# Side-chain changes in a minibinder against TusB

The target was the sulfurtransferase complex subunit TusB from Acinetobacter: MSEKTLYLVQSHFANTQSALSKLNQISTQQDSIVLMGDAVLAADSVQLKNTTQLYMLENDAELFASQPHTDIKIINYAEFSDLVLSFQRCISLK

The starting design was a minibinder of 65 residues: NPIETFDFNLPPRERLIDVIELMIFLIEPIVETSPGDPEKILKYASAVAEKLMPKIKETIKEILN

In silico complex, binder last:
Amino acid sequence: MSEKTLYLVQSHFANTQSALSKLNQISTQQDSIVLMGDAVLAADSVQLKNTTQLYMLENDAELFASQPHTDIKIINYAEFSDLVLSFQRCISLK
Amino acid sequence: NPIETFDFNLPPRERLIDVIELMIFLIEPIVETSPGDPEKILKYASAVAEKLMPKIKETIKEILN
Repeated sequence: MSEKTLYLVQSHFANTQSALSKLNQISTQQDSIVLMGDAVLAADSVQLKNTTQLYMLENDAELFASQPHTDIKIINYAEFSDLVLSFQRCISLK
Repeated sequence: NPIETFDFNLPPRERLIDVIELMIFLIEPIVETSPGDPEKILKYASAVAEKLMPKIKETIKEILN
């Protein structure tokens, strides 16, 4: 059946746009994305506009002054572990 | 290398390596964002290990059979 993939965007700020462009080429609507570290600064990117399952960790969200346009789910580390383990495949983009 | 993959459908010896690498990968963010909070790091690392232990045990059983 269809495989769903969890993408972990862990790129340094300078590389985040390249990582998001790659995501647009390979991801599907059934996939989920977690923005981590510097990548959270790209939460308003138009490349994420059509993403339906977008997450960030609460520690990373603390550095955010306001919510971005997209619906982003803020999760703690326990929820993050559960999320990762619910997928058959996880891909890290650094 | 900007892309890493953790695939749970690999043959069991390769799968075990990916599961262990995933465990390290899941712990790294808390270490990087909370370096002065060893209790938080330990709590999260323990939770990750507990969640991954069944997959590790299952994979080891496949290797031994």

The site combined a strand edge with a neighboring helical surface. The binder's strand paired with the target's backbone at Q88, C90 and S92. Its first helix lay across target L8, Q10, Y77, F80 and V84, and its second helix met target Y77, D82 and L85.

All structures and effects described here were computed, and none was measured by experiment. Each mutant was made from, and compared with, the best design up to that point, called the working design.

## 1. F6M

The F6M mutant was predicted to bind less tightly than the working design. In the binder's strand, F6 had formed a backbone hydrogen bond with target C90 and rested against that residue. The mutant could not be modelled reliably, but flexible methionine may have been a poor substitute for the flat ring. F6 was retained.

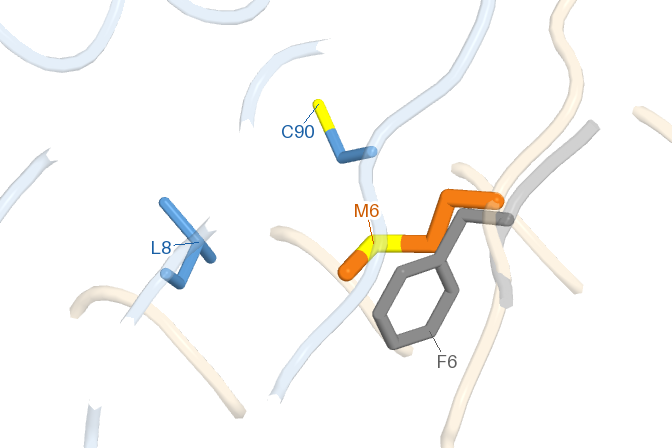
The F6M change beside target L8 and C90, with the old side chain in gray, the new one in orange and target residues in blue. These views use one predicted model apiece and draw its polar contacts as dashes; a bond that most other predictions lack is treated as absent in the text.

## 2. I3M

Against the target, I3M performed on par with the working design in the calculations. Isoleucine at this strand position touched target L93, while the longer methionine also reached K22 and I91. Contacts shifted elsewhere, including loss of the hydrogen bond from binder T33 to target Y77, so gains and losses may have cancelled. The change was not kept.

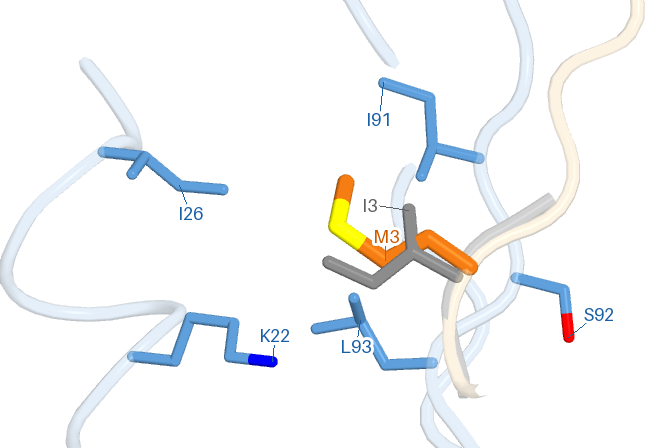
The I3M change with target K22, I26, I91, S92 and L93.

## 3. F8W

Taken on its own, F8W appeared neutral for predicted binding. In the loop after the binder's strand, tryptophan preserved phenylalanine's packing and backbone hydrogen bond with target Q88, and added a hydrogen bond to the backbone of target F87. Losses elsewhere, such as the contact between binder T5 and target R89, perhaps offset that bond. F8 stayed.

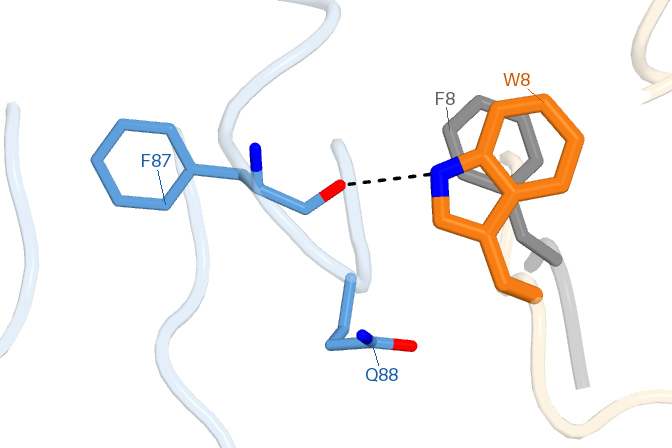
The F8W change beside target F87 and Q88.

## 4. V48T

The complex with V48T was computed to be about as tight as that with the working design. Valine, in the binder's second helix, only grazed target S81, and the similarly sized threonine did the same. Exchanging a methyl group for a hydroxyl apparently mattered little with so slight a contact, and valine was retained.

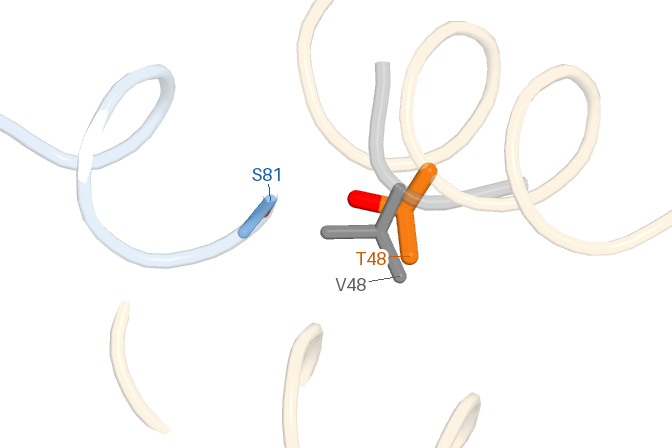
The V48T change next to target S81.

## 5. T5F

In the predictions, T5F performed about as well as the working design. Threonine in the binder's strand had lain against target R89. An aromatic ring can stack on arginine, but the mutant's structure was too uncertain to show whether this one did. The change was set aside.

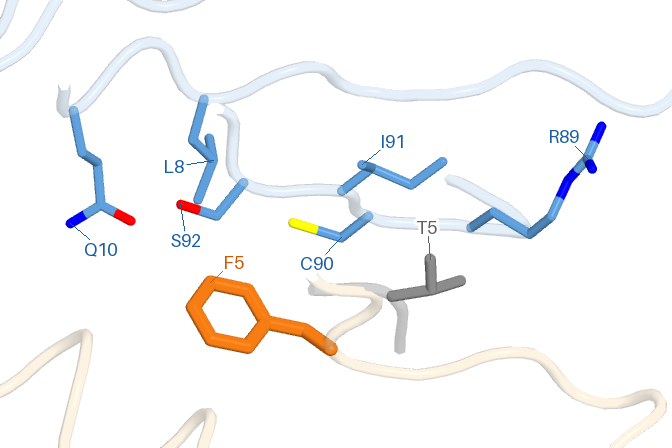
The T5F change with target L8, Q10 and R89 through S92.

## 6. F25Y

By itself, F25Y appeared to leave computed binding unchanged. F25, in the binder's first helix, had packed against target L8, Q10 and S92. Tyrosine kept the ring and added a hydroxyl at its tip, but no dependable model showed whether that group found a partner. It was not adopted.

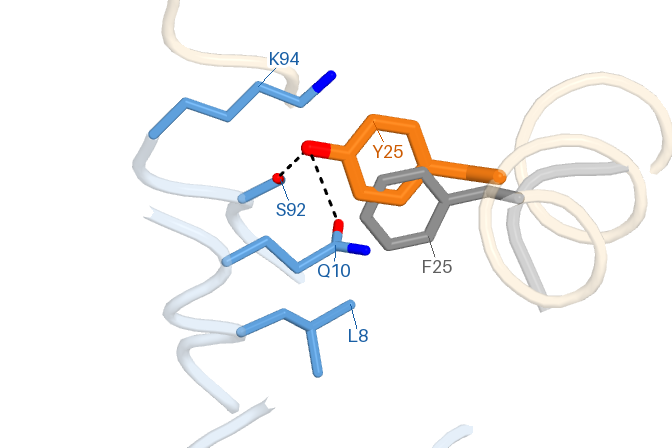
The F25Y change among target L8, Q10, S92 and K94.

## 7. P2H

The P2H mutant was expected to bind about as tightly as the working design. Proline, just ahead of the binder's strand, had made only glancing contact with target S92 and K94. Histidine's placement was unresolved, though the result was consistent with a tolerant position at the edge of the interface. P2 remained.

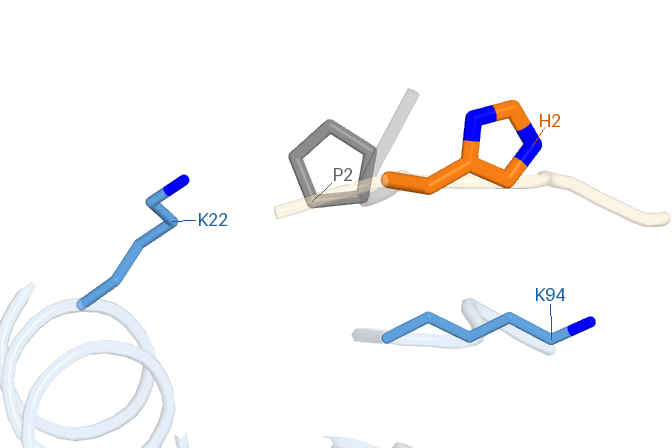
The P2H change near target K22 and K94.

## 8. P2K

Against the target, P2K matched the working design in modelled performance. Where proline had only brushed the target, lysine formed a backbone hydrogen bond with target K94. Binder T5, L26 and T33 each lost an interaction, however, which may have balanced the longer backbone pairing. The change was not carried forward.

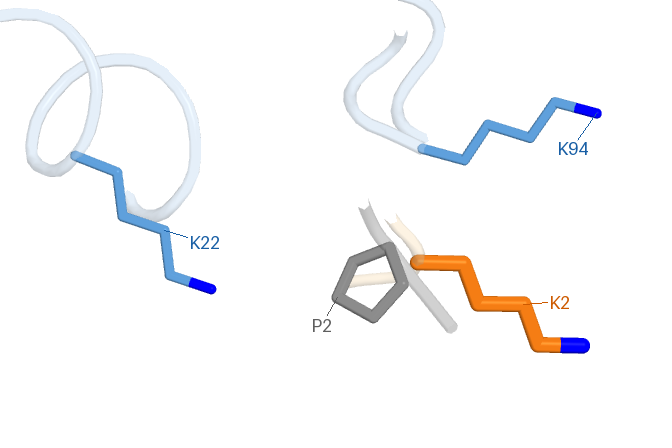
The P2K change near target K22 and K94.

## 9. F8Q

Taken alone, F8Q appeared to disfavor binding in the calculations. Phenylalanine in this binder loop had both packed against target Q88 and bonded to its backbone, whereas glutamine's contacts could not be established. Since tryptophan had been tolerated, the position probably benefited from a broad aromatic surface. F8 was kept.

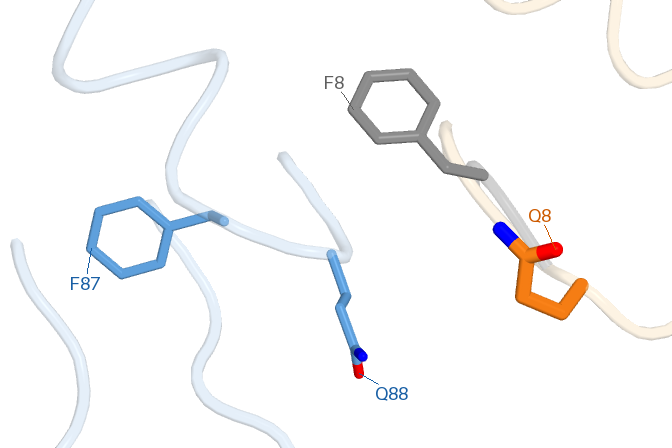
The F8Q mutant laid onto the working design's pose, beside target F87 and Q88.

## 10. E4T

The E4T complex was predicted to hold together as well as that of the working design. Binder E4 had paired with target S92 through backbone atoms, which threonine, a residue well suited to strands, could also supply. That explanation remained tentative without a trustworthy structure of the mutant. E4 stayed in place.

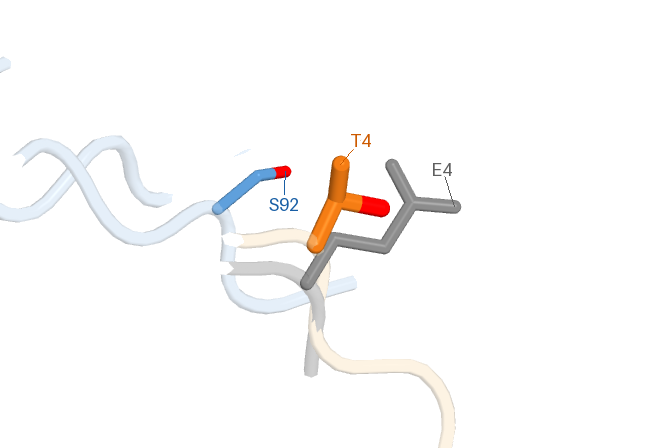
The E4T change opposite target S92.

## 11. P2E

The computed performance of P2E was level with that of the working design. Like lysine, glutamate replaced proline's faint contacts with a backbone hydrogen bond to target K94, while binder T5 and L26 lost contact with target R89 and V84, respectively. Similar results with opposite charges suggested that charge mattered little here. Proline was retained.

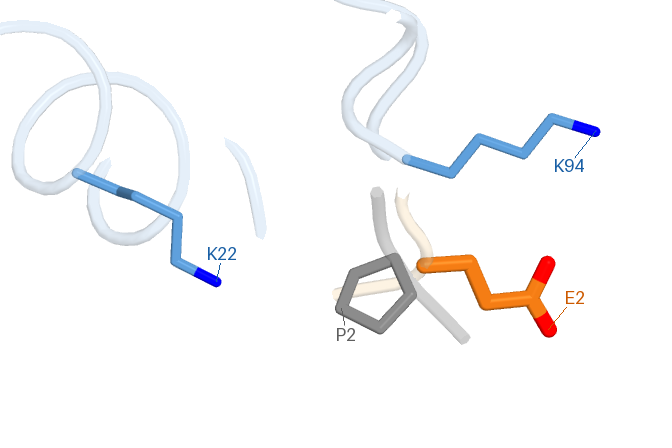
The P2E change near target K22 and K94.

## 12. F25H

On its own, F25H appeared to favor predicted binding strongly. Phenylalanine in the binder's first helix had covered target L8, Q10 and S92 with a ring that offered no conventional hydrogen bonds. Histidine still lay against Q10 and formed hydrogen bonds with both Q10 and S92.

The smaller ring probably placed its nitrogens where these polar groups could use them, a geometry that tyrosine's more distant hydroxyl would not reproduce. Among other shifts, binder V48 gained contact with target Y77, and binder T33 lost its hydrogen bond to that residue. The mutant became the working design.

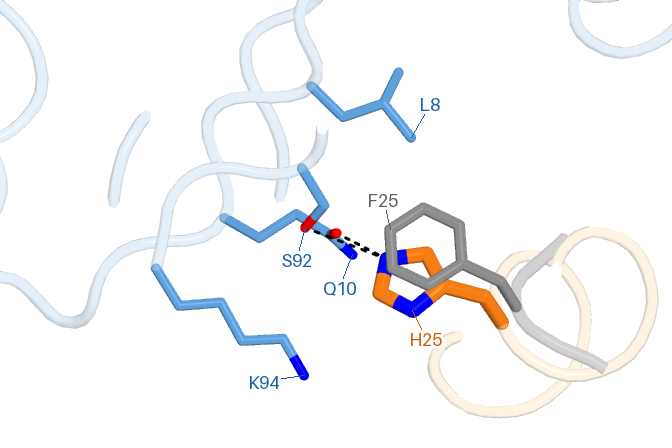
The F25H change among target L8, Q10, S92 and K94.

## 13. K51T

The K51T mutant was modelled as binding less tightly than the working design. Lysine in the binder's second helix had packed against target S81 and D82 and formed a salt bridge with D82. Short, uncharged threonine kept only the S81 contact, so the loss of reach and charge was the likely cause. K51 was retained.

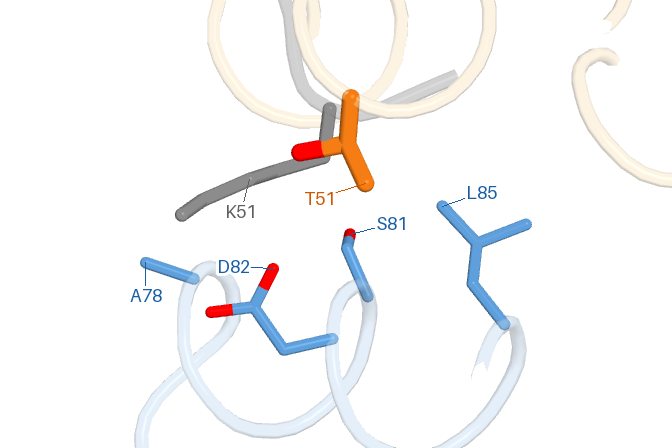
The K51T change with target A78, S81, D82 and L85.

## 14. V48Y

Against the target, V48Y was predicted to perform far worse than the working design. Valine in the second helix touched target Y77. Tyrosine reached target F80 as well, but binder L22 lost contact with target V84. Given the earlier tolerance of threonine, the large ring may have crowded the interface and disturbed the seating of the helices. The change was rejected.

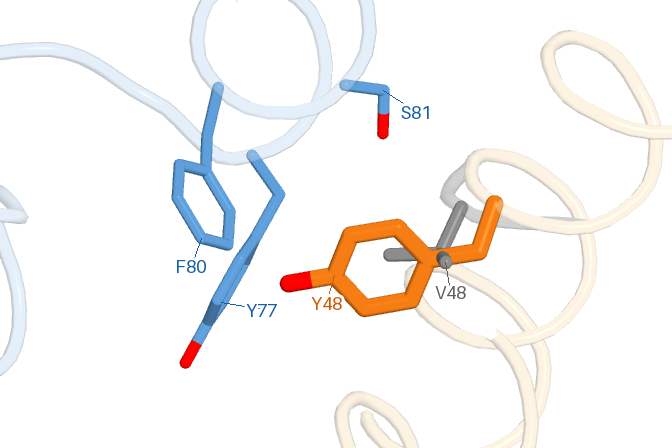
The V48Y change beside target Y77, F80 and S81.

## 15. E21R

Taken by itself, E21R appeared to favor computed binding. Neither glutamate nor arginine at this position in the first helix made a lasting contact with the target, although binder F8 gained one with target R89. The contacts did not explain the improvement, and an indirect effect of reversing the charge was only a possibility. E21R joined F25H in the working design.

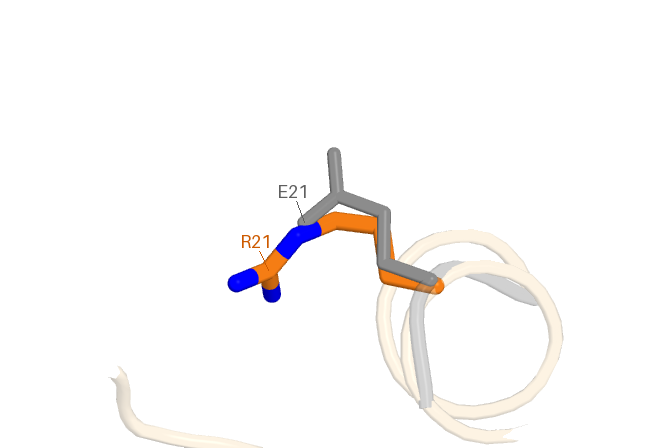
The E21R change, with no target residue close enough to be drawn.

## 16. S34F

The complex with S34F was predicted to be tighter than that with the working design. Serine, in the loop between the binder's helices, had no persistent partner on the target. Phenylalanine lay against target N59, while binder Y44 lost its contact there. The ring presumably covered surface beyond serine's reach. S34F was carried forward with E21R+F25H.

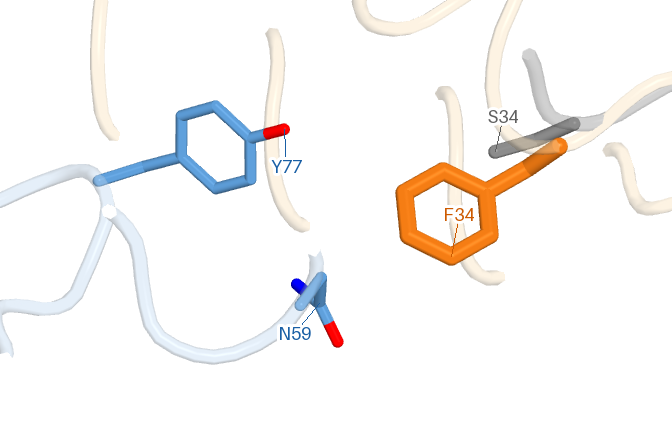
The S34F change beside target N59 and Y77.

## 17. H25L

In the calculations, H25L performed worse than the working design. Leucine at this position in the first helix still touched target Q10, but lost histidine's packing against S92 and its hydrogen bonds to both residues. Together with the phenylalanine and tyrosine results, this suggested that the site rewarded well-placed polar atoms more than hydrophobic filling. H25 was kept.

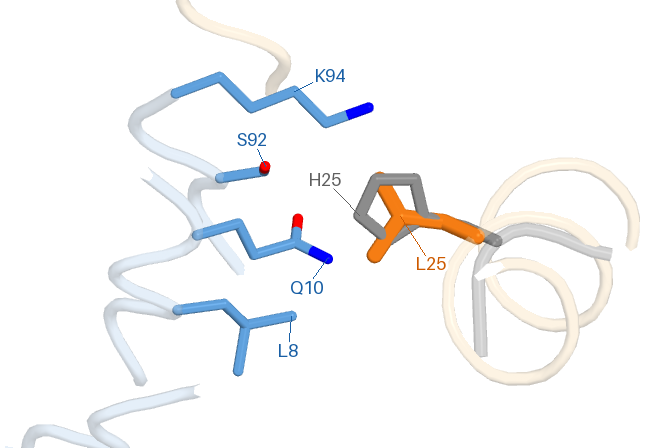
The H25L change among target L8, Q10, S92 and K94.

## 18. L22A

Considered alone, L22A appeared neutral for modelled binding. Shortening this side chain in the binder's first helix removed its contact with target V84. Binder L26, a helical turn away, came into contact with V84 and may have compensated. The change was not adopted.

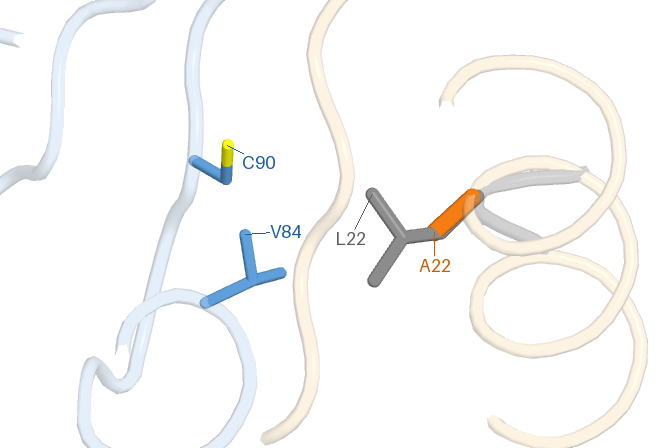
The L22A change near target V84 and C90.

## The final design and the preferences of the site

The best design overall carried E21R+F25H+S34F and had the sequence: NPIETFDFNLPPRERLIDVIRLMIHLIEPIVETFPGDPEKILKYASAVAEKLMPKIKETIKEILN

It was predicted to bind far better than the starting design, and its interface was modelled with confidence.

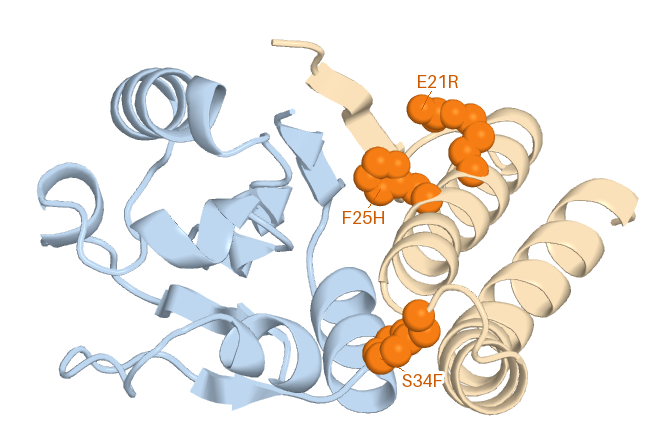
The whole final complex, with the target in pale blue, the binder in pale orange and the side chains changed by E21R+F25H+S34F as orange spheres.

The predictions favored a binder that paired its backbone along the target from Q88 to K94 and supported that pairing with aromatic side chains: phenylalanine at position 6 against target C90, and phenylalanine or tryptophan at position 8 against target Q88. The largest gain came from histidine at binder position 25, hydrogen-bonded to target Q10 and S92.

On the helical surface, binder L26, I30, Y44, V48 and L52 covered target Y77, F80 and L85. Here the predictions favored a small side chain at binder position 48, a long, positively charged one at 51 to meet target D82, and phenylalanine at 34 against target N59. Arginine was preferred to glutamate at binder position 21, for reasons that remained unclear.

The changes tried at binder positions 2 through 5 and 22 made little computed difference, even when they added contacts. Those to avoid, according to the predictions, were removal of the rings at binder positions 6 and 8, a purely hydrophobic side chain at 25, loss of the salt bridge at 51 and, above all, a bulky ring at 48.